# Nanobody designs against the Corynebacterium durum FeoA domain protein

Target: MGANAHSMDDFPLITVPIGNECVLSPINSDLIAPDIKRRLAELGLRPGVHVSVVQKTSGGGRVIRIHNTRYALDRRTASSIKVHSVKTGGEQ

Starting nanobody (both chains numbered sequentially): EVQLLESGGGLVQPGGSLRLSCAASGFTYEYYEDSWVRQAPGKGPEWVSGINQDSSIIYYADSVQGRFTISRDNSKNTLYLQMNSLRAEDTAVYYCARRYHGPVVMVLDDDAIDSRGQGTLVTVSS

Structure prediction before any mutation:
């Protein structure tokens, strides 16, 4: 079998390929305005939530899915949100 | 309050095209999304496409991707849906809808709608 769970290397949500899953990392960046952080938390975008990237928007943002709900994010927000790989998604 | 009025529906053959319009009037907030929602007979509502206030976020349902194009002309306060390559399953009453958001996030699969028009019927029949 492969190795146990790997370290959580965070990367921007905007870099996740369409169709892939990722896990939301803690939002610790001062680059994200407080009202946006609060908005994301109110919508259930909390650390540890599984996120599927569904499509790109025309402005370079992303459509994501959390559970049964889809959200469209603009490019700046999608660039500022950090995620990490799904622990069980290692390649063989 | 915003008022929304749809137009442009009608009867069209499969493979045909229609362009829907939605005229908006009244007060609005800084951040909002406009969407086209359709309801086929006996079915629940389906979000077809959405666009935010400055067109920086545009969404299409998988069922219409590549066939439908949403756009807006803010100088005319008008939302459009260009529908090409129509199929029988596109038959529905089409509504434009507006919901208000905080900055930078559209919620696509939520039935919450702040304003909705009367709808315009699109029938695709051979």
């Amino acid at each position: 079998m492969g190795a146990n769970a790997h370290s959580m290397d965070d990367f921007p949500l905007i870099t996740v390929p369409i169709g892939n899953e990722c896990v939301l990392s803690p939002i610790n960046s001062d680059l994200i305005a407080p009202d946006i952080k609060r908005r994301l938390a109110e919508l259930g975008l909390r650390p540890g939530v599984h996120v599927s990237v569904v499509q790109k928007t025309s402005g370079g943002g992303r459509v994501i899915r959390i559970h049964n709900t889809r959200y469209a994010l603009d490019r700046r927000t999608a660039s500022s949100i950090k995620v990490h790989s799904v622990k069980t998604g290692g390649e063989q | 309050e915003v008022q929304l009025l749809e137009s442009g529906g009608g009867l069209v053959q499969p493979g045909g095209s229609l362009r829907l319009s939605c005229a908006a009037s009244g007060f609005t907030y800084e951040y909002y999304e406009d969407s086209w929602v359709r309801q086929a007979p006996g079915k629940g509502p389906e979000w077809v496409s959405g666009i935010n206030q400055d067109s920086s976020i545009i969404y299409y349902a998988d069922s219409v991707q590549g066939r439908f194009t949403i756009s807006r002309d803010n100088s005319k306060n008008t939302l459009y849906l260009q529908m090409n390559s129509l199929r029988a399953e596109d038959t529905a009453v089409y509504y434009c809808a507006r919901r208000y958001h905080g900055p930078v996030v559209m919620v696509l699969d939520d039935d919450a709608i702040d304003s909705r028009g009367q709808g315009t019927l699109v029938t695709v029949s051979s």

Every structure and change in binding described here is predicted, not measured.

## Design 1: P103S

Pro103 lies in the binder's CDR3 and has no assignable contacts, since the start does not dock reliably. With P103S, the predicted verdict is improvement, making this the running best. Ser103 rests against target Arg39; removing proline may let the loop settle there.

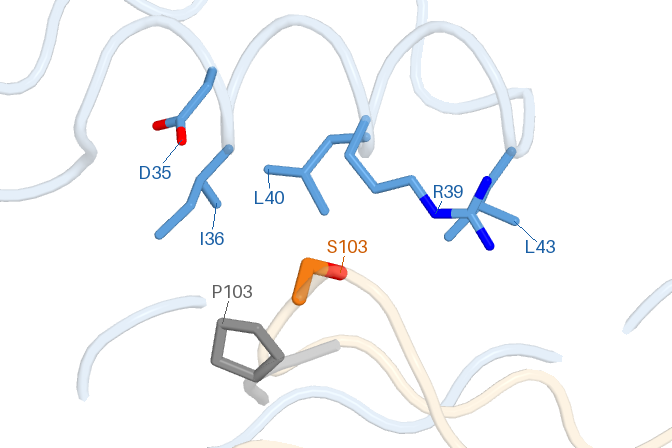
P103S near target Ile36 and Arg39, with the old side chain gray, the new orange and target residues blue. Throughout, dashed lines are the polar contacts of just the one model drawn; only those that persist from model to model count as bonds in the text.

## Design 2: S103M, V107T

In CDR3, Ser103 touches target Arg39, and Val107 meets target Leu43 and Tyr71. When both edits go in, predicted affinity falls sharply. No reliable pose remains. Threonine's hydroxyl may suit that hydrophobic patch poorly, though methionine could also be responsible.

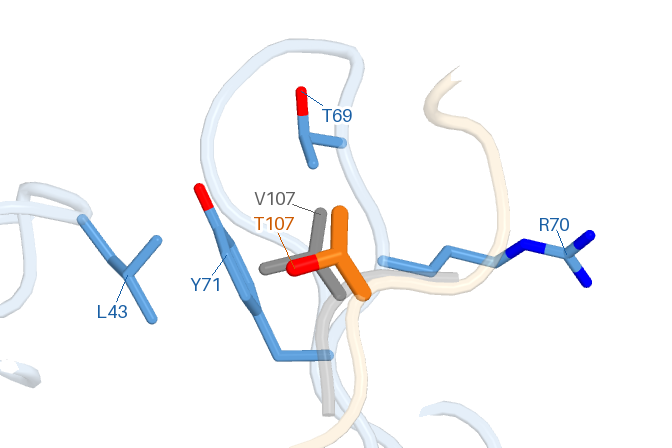
V107T beside target Leu43 and Tyr71.

## Design 3: Y31I, I57N, D109E

CDR1's Tyr31 has no steady contact, CDR2's Ile57 covers target Ala72, Leu73 and Asp74, and CDR3's Asp109 touches target Thr69 and salt-bridges to target Arg70. When these edits are modeled, the complex is greatly destabilized. Its geometry becomes uncertain, perhaps because asparagine weakens the packing or the longer glutamate misplaces the charge.

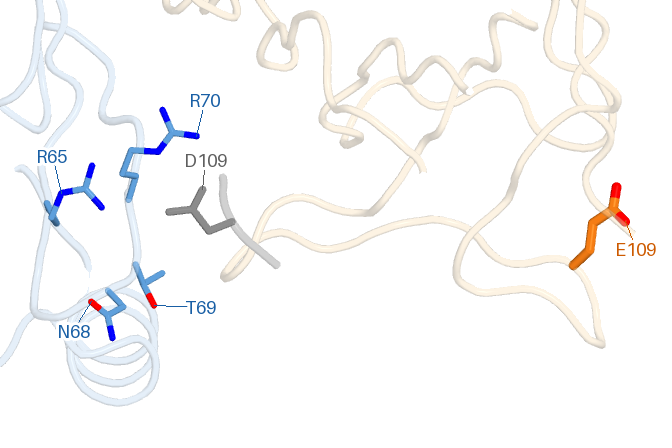
D109E, laid onto the earlier pose, near target Thr69 and Arg70.

## Design 4: E33A, H101T, G102P, M106I

Glu33 (CDR1) and His101 (CDR3) lack steady contacts, Gly102 grazes target Arg39, and Met106 packs and pairs backbones with target Ala72. In silico, affinity improves, and all four edits carry forward.

Pro102 lies against the target helix at Ile36, Arg39, Leu40 and Leu43, which Thr101 only brushes. Ile106 keeps methionine's contacts and Ala33 makes none. Binder Tyr59 gains a hydrogen bond to target Gln55, while binder Val105 and Val107 leave target Leu43. Proline plausibly adds nonpolar surface and stiffens the loop, but its effect is not isolated.

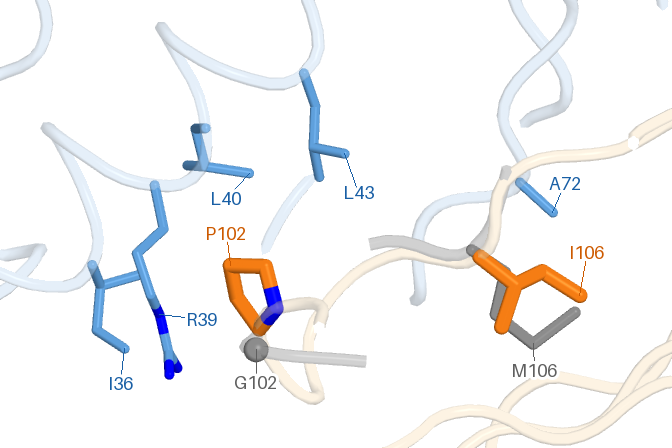
M106I and G102P with target Ala72, Ile36, Arg39 and Leu43.

## Design 5: L108Q, D109K

Binder Leu108 contacts target Val63 and Arg70 through Ala72, pairing backbones with Arg70, the salt-bridge partner of binder Asp109. In this variant, predicted recognition is far poorer than in the running best. It finds no dependable placement. Glutamine probably weakens the packing, and lysine may repel the arginine.

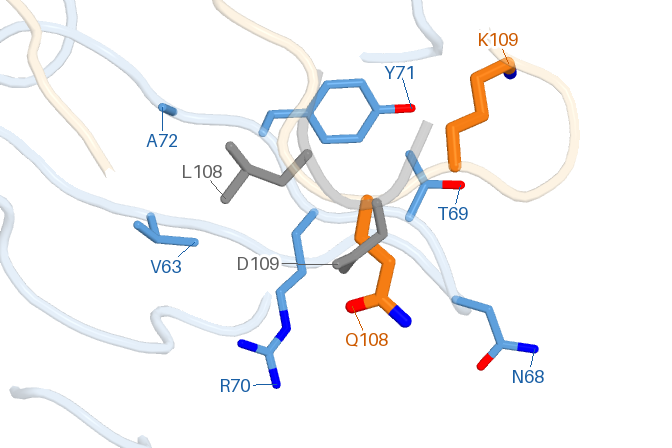
L108Q and D109K near target Val63, Arg70 and Tyr71.

## Design 6: T101D, P102Q

Binder Thr101 skims target Arg39 and Leu43, while binder Pro102 sits firmly on their helix. With these edits, affinity is expected to drop steeply. Docking becomes unreliable, suggesting that these polar side chains cannot replace the ring's fit.

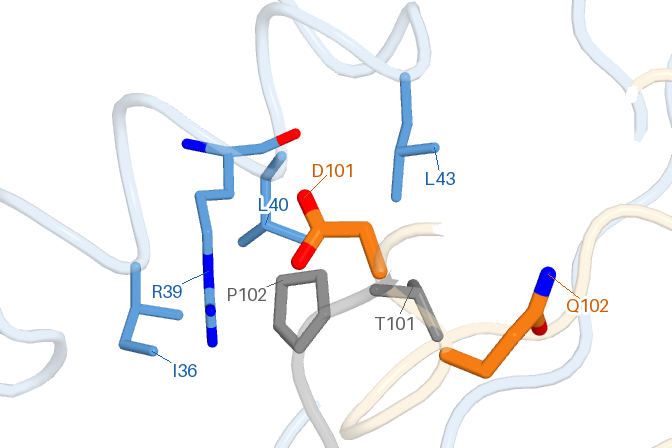
P102Q and T101D, laid onto the earlier pose, near target Arg39 and Leu43.

## Design 7: Y100E, V105L, V107I

In CDR3, Tyr100 hydrogen-bonds to target Arg39, Val105 touches target Leu40, Tyr71 and Leu73, and Val107 also meets that tyrosine. If these edits are introduced, the computed verdict is improvement, giving a new running best.

Glu100 salt-bridges to target Arg39, Leu105 additionally reaches target Leu43 and Leu45, and Ile107 stays on target Tyr71. Leucine may better fill the hydrophobic space between helix and strand, although the edits share the credit.

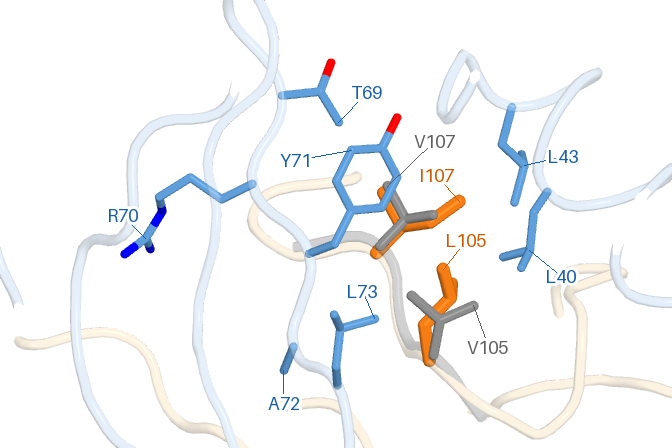
V105L and V107I against target Leu40, Leu43, Tyr71 and Leu73.

## Design 8: Y59Q, P102V, L105Y, L108Y

CDR2's Tyr59 contacts target Gln55 and Val63, while binder Pro102, Leu105 and Leu108 span the helix and strand. When these edits go in, predicted affinity falls heavily. No convincing pose emerges; the new tyrosines may be too bulky for the leucine sites.

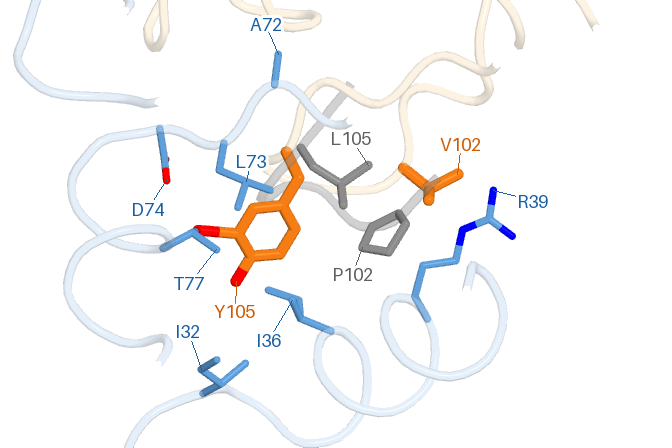
L105Y and P102V near target Ile36, Arg39 and Leu73.

## Design 9: I57F, P102M, L105M, I107V

Binder Ile57 and Ile107 touch the target strand, Pro102 the helix, and Leu105 both. Modeling these edits strongly destabilizes the complex. The binder has no clear position despite the edits all being hydrophobic, so shape probably matters too.

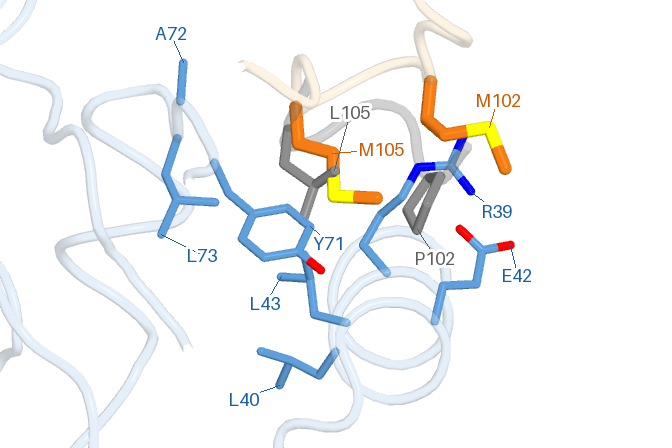
L105M and P102M near target Leu40, Leu43 and Tyr71.

## Design 10: Y59L, V104Y, D109W

Binder Tyr59 contacts target Gln55 and Val63; binder Val104 touches target Ile36, Leu40 and Thr77; binder Asp109 pairs with target Arg70. In silico, affinity declines far below the running best.

The binder docks differently, with Leu59 on target Ala72 and Asp74. Tyr104 has no steady partner, and Trp109 trades the salt bridge for packing and a backbone bond. The added bulk may force this rearrangement.

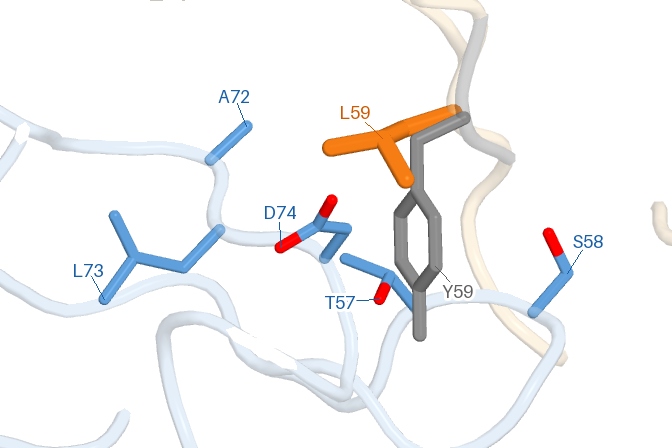
Y59L near target Ala72 and Asp74, with the old binder laid onto the new pose.

## Design 11: Y31R, Y59F, P102D, D109E

Binder Tyr31 now touches target Ile36, binder Tyr59 bonds to target Gln55, Pro102 covers the helix, and Asp109 pairs with target Arg70. Predicted recognition is much poorer in this variant. Asp102 salt-bridges to target Arg39, but the other edited residues lose steady contact. The new charge pair apparently cannot repay those losses and proline's packing.

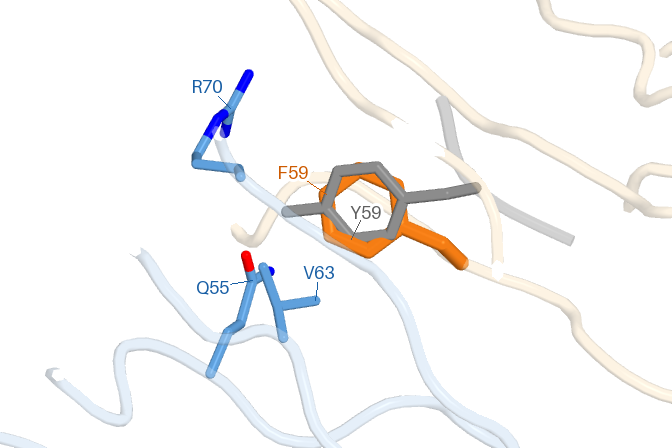
Y59F near target Gln55, Val63 and Arg70.

## Design 12: Y31D, E100R, P102S, L105I

All four binder residues contact the target helix, Glu100 through its salt bridge. With these edits, affinity is expected to decrease greatly. Asp31 disengages, Arg100 barely reaches the like-charged target Arg39, Ser102 keeps only that arginine, and Ile105 loses target Leu43. Thinner hydrophobic coverage is a likely cause.

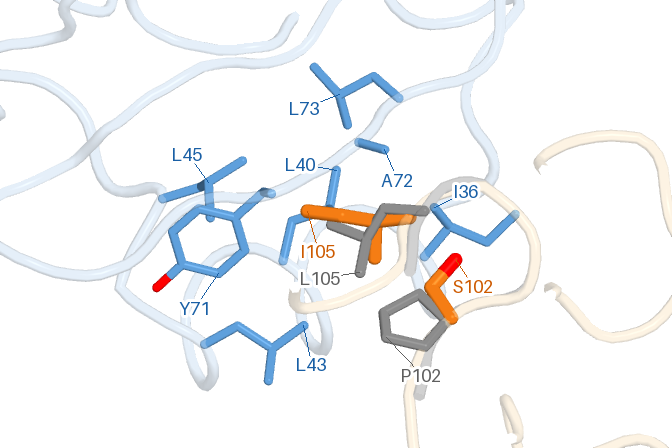
L105I and P102S near target Ile36, Leu40 and Leu43.

## Design 13: Y59E, E100Y, L105M, I106W

Binder Tyr59, Glu100 and Ile106 engage target Gln55, Arg39 and Ala72 respectively, and binder Leu105 sits between helix and strand. If these edits are introduced, the predicted verdict is severe impairment. No trustworthy pose remains to assign blame, though tryptophan's bulk is one suspect.

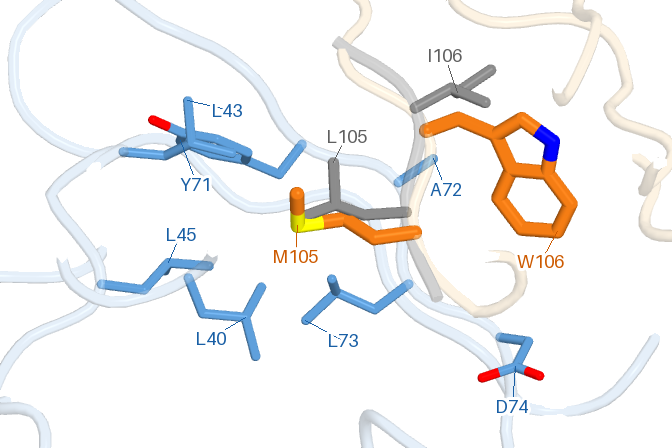
L105M and I106W near target Leu40, Tyr71 and Ala72.

## Design 14: I106F

Binder Ile106 rests on target Ala72 and bonds to its backbone. When phenylalanine goes in, predicted affinity falls sharply. Both contacts survive, while binder Leu108 loses target Tyr71 and binder Asp109 gains packing on target Arg70. The ring may disturb the strand pairing, but these small shifts hardly explain so large a loss.

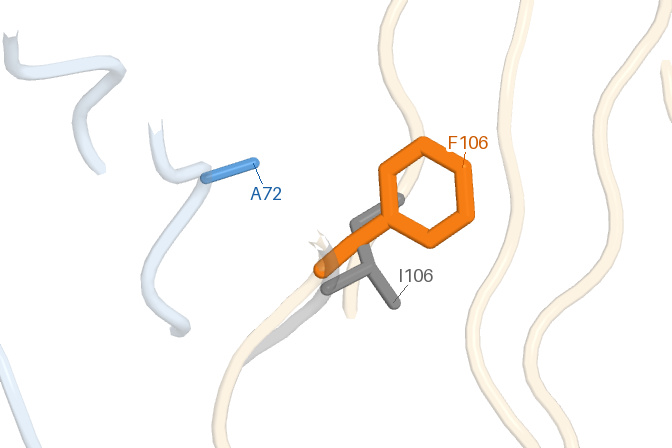
I106F beside target Ala72.

## Design 15: I57N, Y59K, L108V

Binder Ile57 covers target Ala72 through Asp74, binder Tyr59 meets target Gln55 and Val63, and binder Leu108 lies along the strand. When these edits are modeled, the complex is badly destabilized. No pose is well defined, plausibly because all three give up nonpolar surface against the target strands.

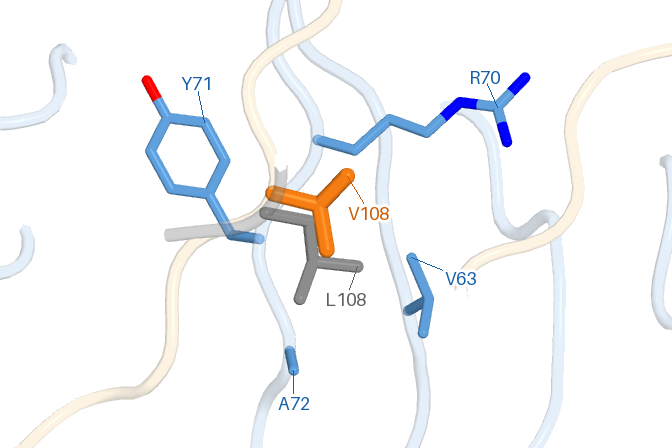
L108V near target Val63, Arg70, Tyr71 and Ala72.

## Design 16: R99Q, E100Y

In CDR3, Arg99 has no steady contact and Glu100 salt-bridges to target Arg39. In silico, affinity improves over the running best, and both edits are kept.

Tyr100 only grazes that arginine, so the salt bridge appears dispensable. Binder Ile58 gains packing and a backbone bond with target Ser58, binder Tyr59 moves its hydrogen bond from target Gln55 to Arg70, and binder Val104 leaves target Ile36 and Leu40. The benefit may be indirect, through a better seated CDR2.

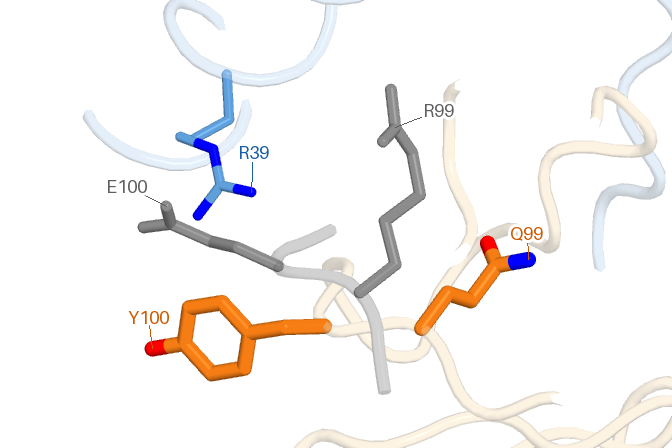
E100Y and R99Q near target Arg39.

## The overall best

Design 16 is the best, with far stronger predicted binding than the start. It carries E33A, R99Q, H101T, G102P, P103S, V105L, M106I and V107I.

Sequence: EVQLLESGGGLVQPGGSLRLSCAASGFTYEYYADSWVRQAPGKGPEWVSGINQDSSIIYYADSVQGRFTISRDNSKNTLYLQMNSLRAEDTAVYYCARQYTPSVLIILDDDAIDSRGQGTLVTVSS

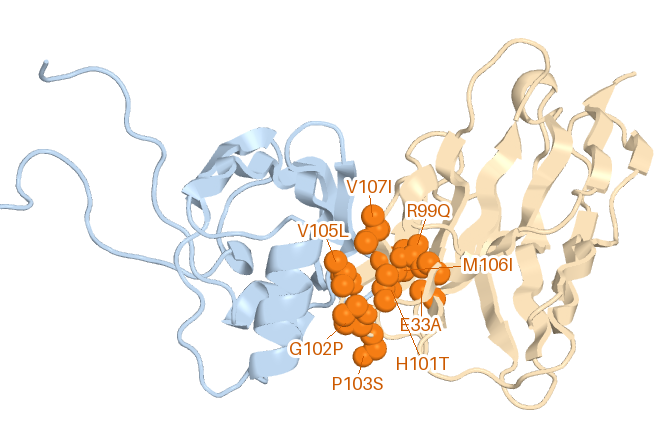
The final complex, target pale blue and binder pale orange, with side chains that differ from the start as orange spheres.

## What this target wants

The predictions favor a CDR3 that runs along the target strand, with binder Val104, Ile106 and Leu108 bonding backbone to backbone with target Asp74, Ala72 and Arg70. They favor compact hydrophobic side chains around target Leu43: proline at binder position 102, leucine at 105 and isoleucine at 107. Serine is preferred to proline at 103, and Asp109 hydrogen-bonds to target Thr69. In CDR2, Ile57 supplies nonpolar packing, Ile58 a backbone bond, and Tyr59 both a ring and a hydrogen bond.

They disfavor phenylalanine at binder position 106, the only loss traced to a single edit. On the weaker evidence of combined edits, they also disfavor aromatics at 104, 105 and 108, polar residues at 57, 107 and 108, and replacing Tyr59, Pro102 or Asp109.